Biochemist: The target is NsrR, a bacterial helix-turn-helix transcriptional repressor. Its sequence is: MRLLRSTDLALRVLMRLAVAADTMPTTRQVAADMDVPYTHAAKVVAELQHLGLVDARRGRGGGLTLTAEGRTASVGAVVRTFEGDGDVVDCEGTTGTAPCPLNTGCRLRGALRRAQEAFYAALDPVTVAEIVAEPTGSLLLGISRGPQAG

The starting design is a 72-residue minibinder: SKRRIIKMARAYIERVREDRELREMTEFFIELVEKYDDPDFLINQAQQFKDDPPDEPDFNAVMDAAIALLRQ

This is the structural model for those sequences.
């Protein structure tokens, strides 16, 4: 299972701010550090600010900081937000010749939905503070360090 | 008011179309305006762009005009 690029980036931003709180990086510095386009980083940061997890201090010497809510945020909740409501498989997508299996695949779709929920539920009790205070939450970092799922 | 902000921002994009960064930043602001309804959040985002502006003097004027429209 691969996380979306925005999900991966959102988690990396939160961890970066939690680990090095005093550095207060700008969005441009975050984009450069993570080797992503500025507008991609800015879009993710704007969503994190909208969720109340990240703040931006204005003015010279300002930058991004993790809020108290961001430090205690559920990793599972963040992942659910950025992944959205989509199914693990594209049951209604471009599979050319398979509309009938999609209609009779309720049992497979149900099994996959339960697996997806189990994945999120495992992350729900994990906080941002936990994954930076201990050796990395290896399950999530292993998933997010893979090739971009784009 | 969103339509006026988007129209103004798209006009700016046409004036700076040779500048990839300015075009992309302005397109991102349009996306914010389309995605979010809270005017205070949008004003905050526009102000953040002004705190780290690109090397183009009219960009901040576009952000100021957008802020003025959002405060109506």
């Amino acid at each position: 299972m691969r996380l979306l690029r925005s999900t991966d980036l959102a988690l990396r931003v939160l961890m970066r701010l939690a680990v090095a709180a005093d550095t207060m990086p700008t969005t441009r510095q975050v984009a450069a550090d993570m080797d992503v386009p500025y507008t991609h980083a800015a879009k993710v940061v704007a969503e994190l600010q909208h969720l109340g997890l990240v703040d931006a201090r204005r003015g010279r010497g300002g930058g991004l900081t993790l809020t108290a809510e961001g430090r205690t945020a559920s990793v599972g909740a963040v992942v659910r937000t950025f992944e959205g409501d989509g199914d693990v498989v594209d049951c209604e997508g471009t599979t050319g010749t398979a509309p009938c299996p999609l209609n009779t695949g309720c049992r497979l779709r149900g099994a996959l939905r339960r697996a997806q929920e189990a994945f999120y539920a495992a992350l729900d009790p994990v906080t941002v503070a936990e994954i930076v205070a201990e050796p990395t939450g290896s399950l999530l970092l292993g998933i997010s360090r893979g090739p971009q799922a784009g | 008011s969103k339509r006026r902000i988007i129209k103004m921002a798209r006009a700016y994009i046409e004036r700076v179309r040779e500048d990839r960064e300015l075009r992309e930043m302005t397109e991102f602001f349009i996306e914010l305006v389309e995605k979010y309804d809270d005017p205070d959040f949008l004003i905050n985002q526009a102000q953040q762009f002004k705190d780290d502006p690109p090397d183009e003097p009219d960009f901040n004027a576009v952000m100021d005009a957008a802020i003025a429209l959002l405060r109506q």

Where does it sit on the target?

Structural biologist: On a mostly helical surface that includes the target's Y38, T39, A42, K43, A46, E47, Q49 and H50, along with two arginines, R28 and R58. The binder faces it with helices 2 and 3. Every verdict on binding is a prediction from a modeled interface, with neither structures nor outcomes measured.

Biochemist: What does Q45E do in binder helix 3?

Structural biologist: It is disfavored by the calculation. The glutamine rests against target A46 and hydrogen-bonds to target Q49. Glutamate adds a charge and removes a hydrogen-bond donor, but the design has no reliable pose, so the cause is uncertain.

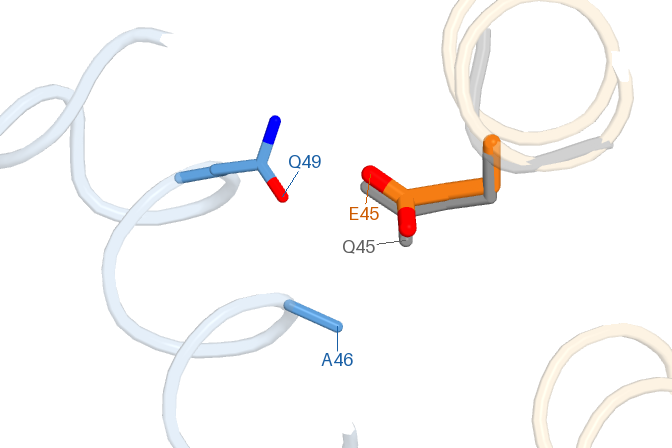
Q45E near target A46 and Q49, with the old side chain gray, the new one orange and target residues blue. Throughout, dashed lines are the polar contacts of just the one model drawn; the discussion ignores those that don't recur across predictions.

Biochemist: And F28Y, in binder helix 2?

Structural biologist: The calculation disfavors it. Phenylalanine lies across target A42, K43 and A46. Tyrosine keeps the first two contacts and hydrogen-bonds to the A42 backbone, but loses A46. Accommodating the hydroxyl may draw the ring away from a better nonpolar fit.

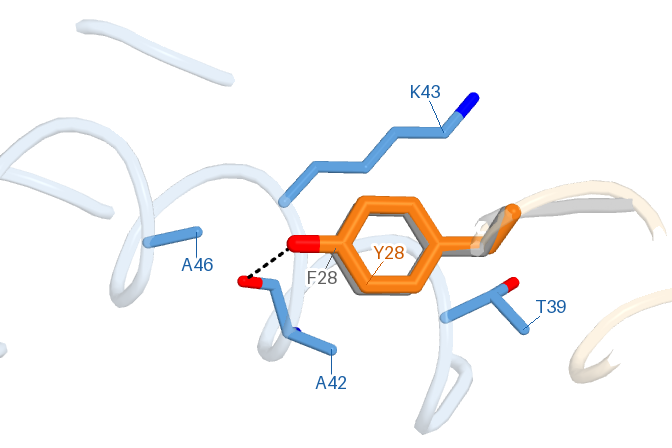
F28Y with target T39, A42, K43 and A46.

Biochemist: What about F28R?

Structural biologist: That is strongly disfavored. The design cannot be placed with confidence, so I can only infer that a flexible, charged chain is a poor replacement for a ring lying against two alanines and a lysine.

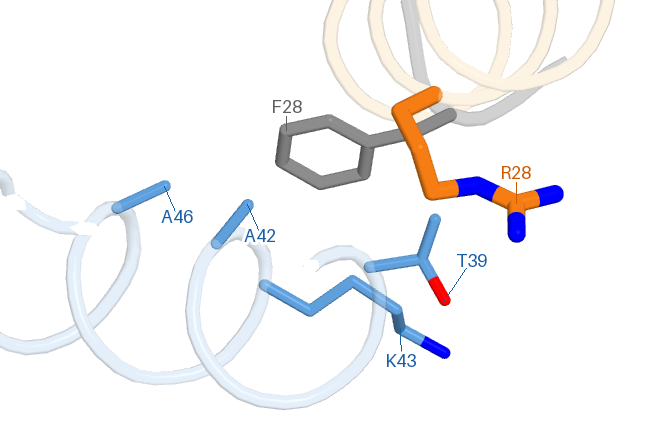
F28R with target T39, A42, K43 and A46.

Biochemist: How does Q45S fare?

Structural biologist: It is disfavored, and the starting sequence remains the working design. Again there is no dependable pose. Serine is neutral but short, while glutamate has the length but a charge, which suggests that glutamine's reach and amide both matter beside target A46 and Q49.

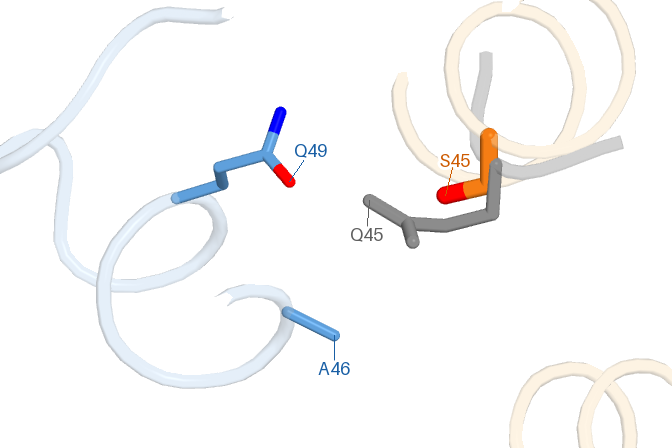
Q45S beside target A46 and Q49.

Biochemist: What happens with P53N, in the loop after binder helix 3?

Structural biologist: The calculation strongly favors it, and it becomes the working design. Proline makes no lasting target contact, whereas asparagine hydrogen-bonds to target R28. Next door, binder D52 trades its salt bridge with that arginine for a backbone hydrogen bond, and gains both packing and a hydrogen bond with target Y38. The benefit could come from the new amide or from releasing proline's constraint on the backbone.

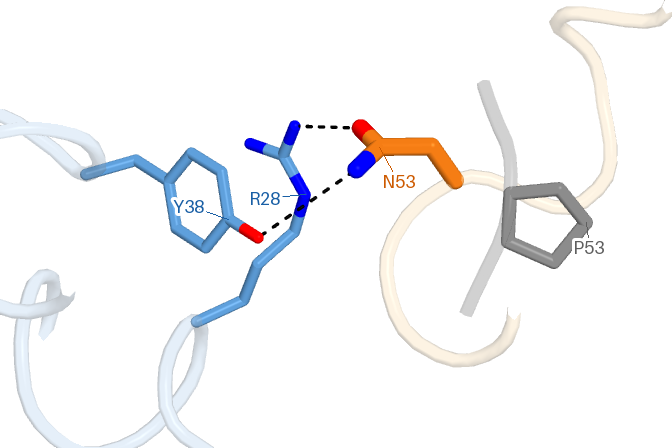
P53N with target R28 and Y38.

Biochemist: And M25I, in binder helix 2?

Structural biologist: This substitution is favored and joins P53N in the working design. Methionine touches target Y38, while isoleucine touches both Y38 and T39. Its branched, less flexible shape may fit this patch more snugly, even though binder F28 loses contact with target A42 and binder F49 with target Y38.

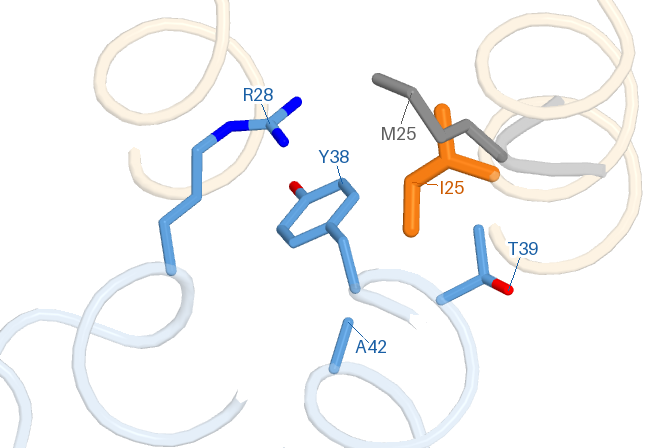
M25I among target R28, Y38, T39 and A42.

Biochemist: What does N53L do?

Structural biologist: The calculation is indifferent, so asparagine stays. Leucine gives up the hydrogen bond to target R28 and leans on target Y38, while binder F41 picks up target A46. That hydrogen bond seems replaceable, hinting that the earlier gain owes much to removing proline.

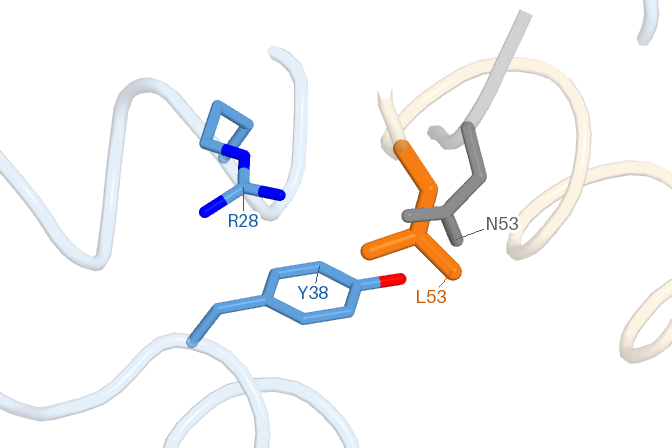
N53L with target R28 and Y38.

Biochemist: How about D52W, at the end of binder helix 3?

Structural biologist: It is heavily disfavored. Tryptophan contacts target T27 and Y38, but the aspartate's hydrogen bonds to target R28 and Y38 disappear, as does the bond from binder N53 to that arginine. Binder I25 also loses target T39. Added bulk apparently cannot replace this polar network, even with a new salt bridge between binder E31 and target K43.

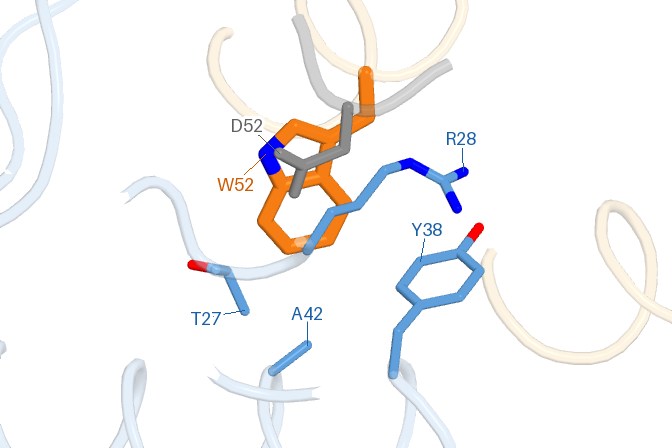
D52W among target T27, R28, Y38 and A42.

Biochemist: And E21Y, in binder helix 2?

Structural biologist: The calculation disfavors this design. Glutamate forms a salt bridge with target R28 and touches target Y38. Tyrosine keeps the Y38 contact but offers the arginine only a neutral hydrogen bond, and binder I25 loses target T39. The missing charge pairing is a likely cause.

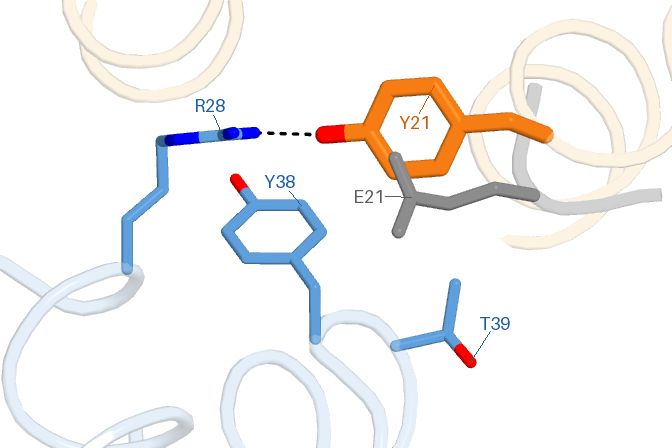
E21Y near target R28, Y38 and T39.

Biochemist: What comes of F41Y, in binder helix 3?

Structural biologist: It is neither favored nor disfavored, so phenylalanine is kept. Either ring sits against target Q49 and H50. The hydroxyl adds a hydrogen bond to the backbone of target A46, but binder N44 loses its bond to target Q49, and the two changes may cancel.

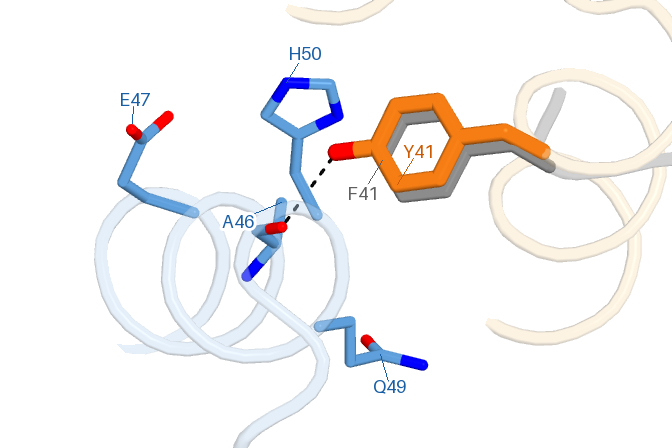
F41Y with target A46, E47, Q49 and H50.

Biochemist: What does F28R do in the current working design?

Structural biologist: It is strongly disfavored here too. The ring's contacts with target K43 and A46 give way to one with target T39. Binder L32 gains target A46, while binder E21 loses target Y38. Arginine probably covers the nonpolar patch poorly, and its charge may be unwelcome near the target lysine.

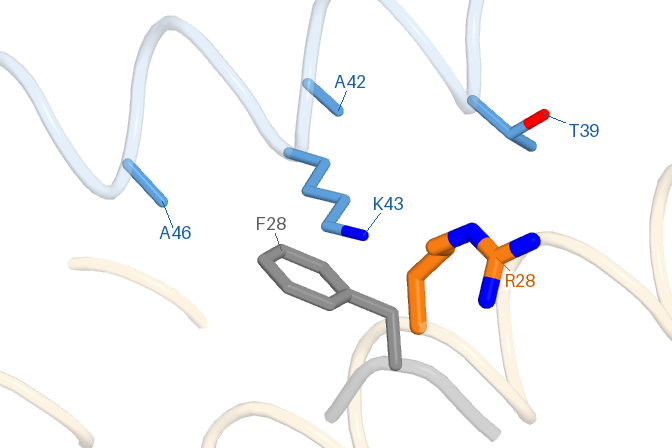
F28R beside target T39, A42, K43 and A46.

Biochemist: And Q47E, in binder helix 3?

Structural biologist: The outcome is essentially unchanged, and glutamine stays. Both side chains lie against target R58, with a salt bridge replacing the hydrogen bond, and binder N53 gains a hydrogen bond to target Y38. The cost of stripping water from the charges may offset their attraction.

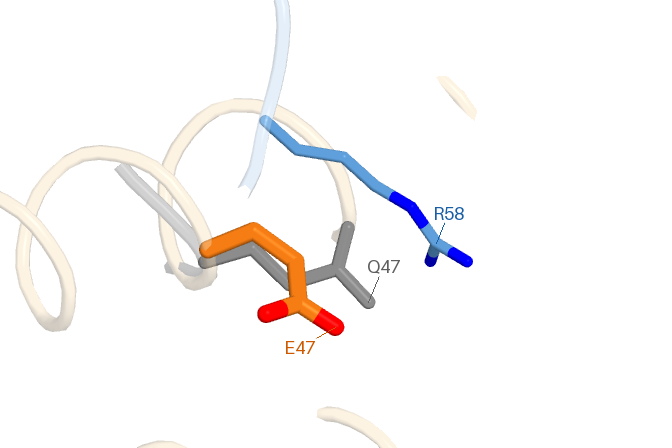
Q47E next to target R58.

Biochemist: How does D52I fare?

Structural biologist: The calculation disfavors it by a wide margin. Isoleucine touches target R28 and Y38 but hydrogen-bonds to neither. Binder E21, E24 and Q48 also lose packing contacts, although binder D51 gains a salt bridge with target R58. With two very different hydrophobic shapes disfavored here, aspartate's polar interactions look important.

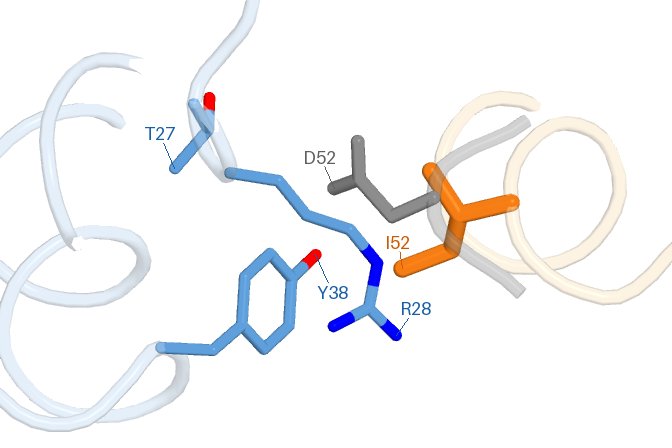
D52I with target T27, R28 and Y38.

Biochemist: What about K35Q, in binder helix 2?

Structural biologist: It comes out about level and is not carried forward. In the working design, lysine only grazes target E47, and glutamine has no persistent contact, so there is probably little to lose.

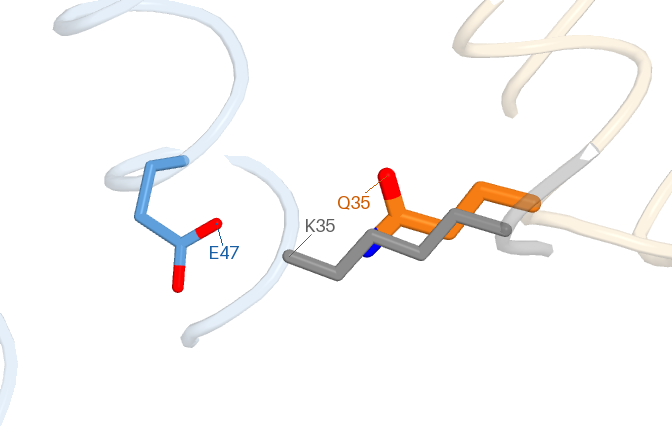
K35Q near target E47.

Biochemist: And F29Y, in the same helix?

Structural biologist: The calculation has no real preference, so phenylalanine remains. Neither ring engages the target consistently, which may be why. Binder N44 loses its hydrogen bond to target Q49 at no evident cost, so that bond may count for little.

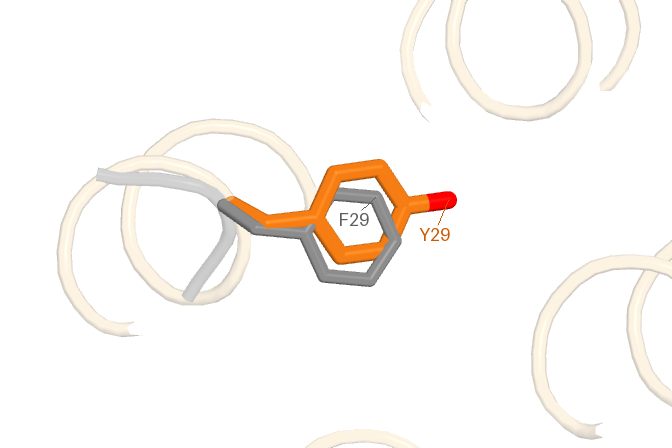
F29Y, with no target residue close enough to be drawn.

Biochemist: What does E21W do?

Structural biologist: It is strongly disfavored. Tryptophan lies against target R28 and Y38, with neither glutamate's salt bridge nor tyrosine's hydrogen bond. Binder E24 and I25 both lose their contacts with target T39, and new contacts from binder F28, E31 and F41 do not compensate. The trend suggests that this spot prefers a negative charge to a bulky ring.

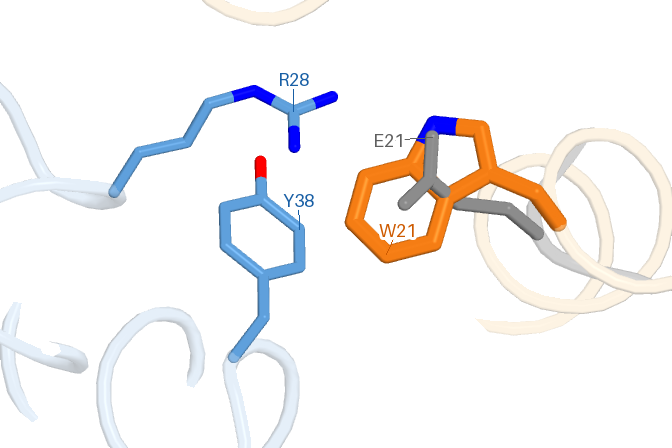
E21W with target R28 and Y38, the old binder laid onto the new pose.

Biochemist: And N53F?

Structural biologist: It makes no appreciable difference, and asparagine is retained. Like leucine, phenylalanine exchanges the hydrogen bond to target R28 for contact with target Y38. Three dissimilar residues fare alike, which supports the inference that being free of proline matters most here.

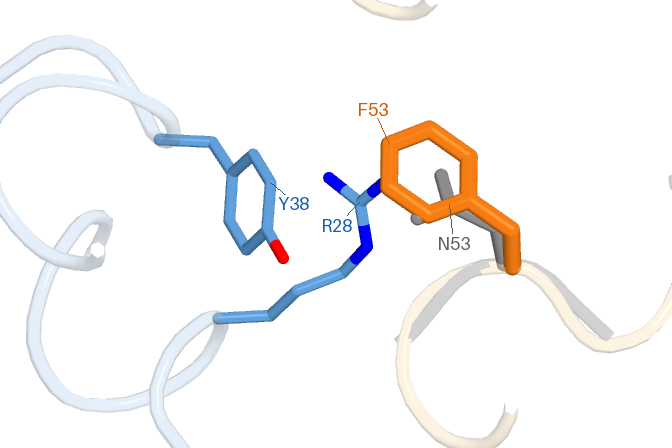
N53F beside target R28 and Y38.

Biochemist: Which design ranks best overall?

Structural biologist: M25I/P53N, which is strongly favored over the start and has a confidently predicted interface. Its sequence is: SKRRIIKMARAYIERVREDRELREITEFFIELVEKYDDPDFLINQAQQFKDDNPDEPDFNAVMDAAIALLRQ

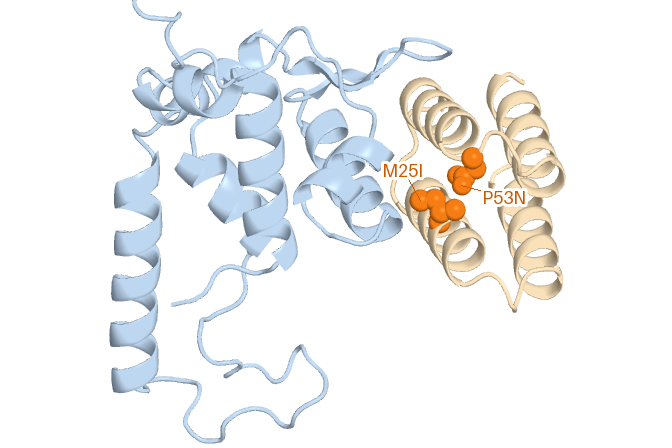
The whole complex, with the target pale blue, the binder pale orange and the M25I/P53N side chains as orange spheres.

Biochemist: So what does this target want from a binder?

Structural biologist: Around target R28 and Y38, the predictions favor acidic, hydrogen-bonding residues at binder positions 21 and 52. They prefer isoleucine to methionine at 25, against target Y38 and T39, and favor phenylalanine at 28, over target K43 and A46. Glutamine suits position 45, where it reaches target A46 and Q49. Position 53 accepts asparagine, leucine or phenylalanine, and the modest substitutions at 29, 35, 41 and 47 matter little.

The predictions argue against proline at binder position 53, aromatic rings at 21, hydrophobic replacements at 52, tyrosine or especially arginine at 28, and glutamate or serine at 45.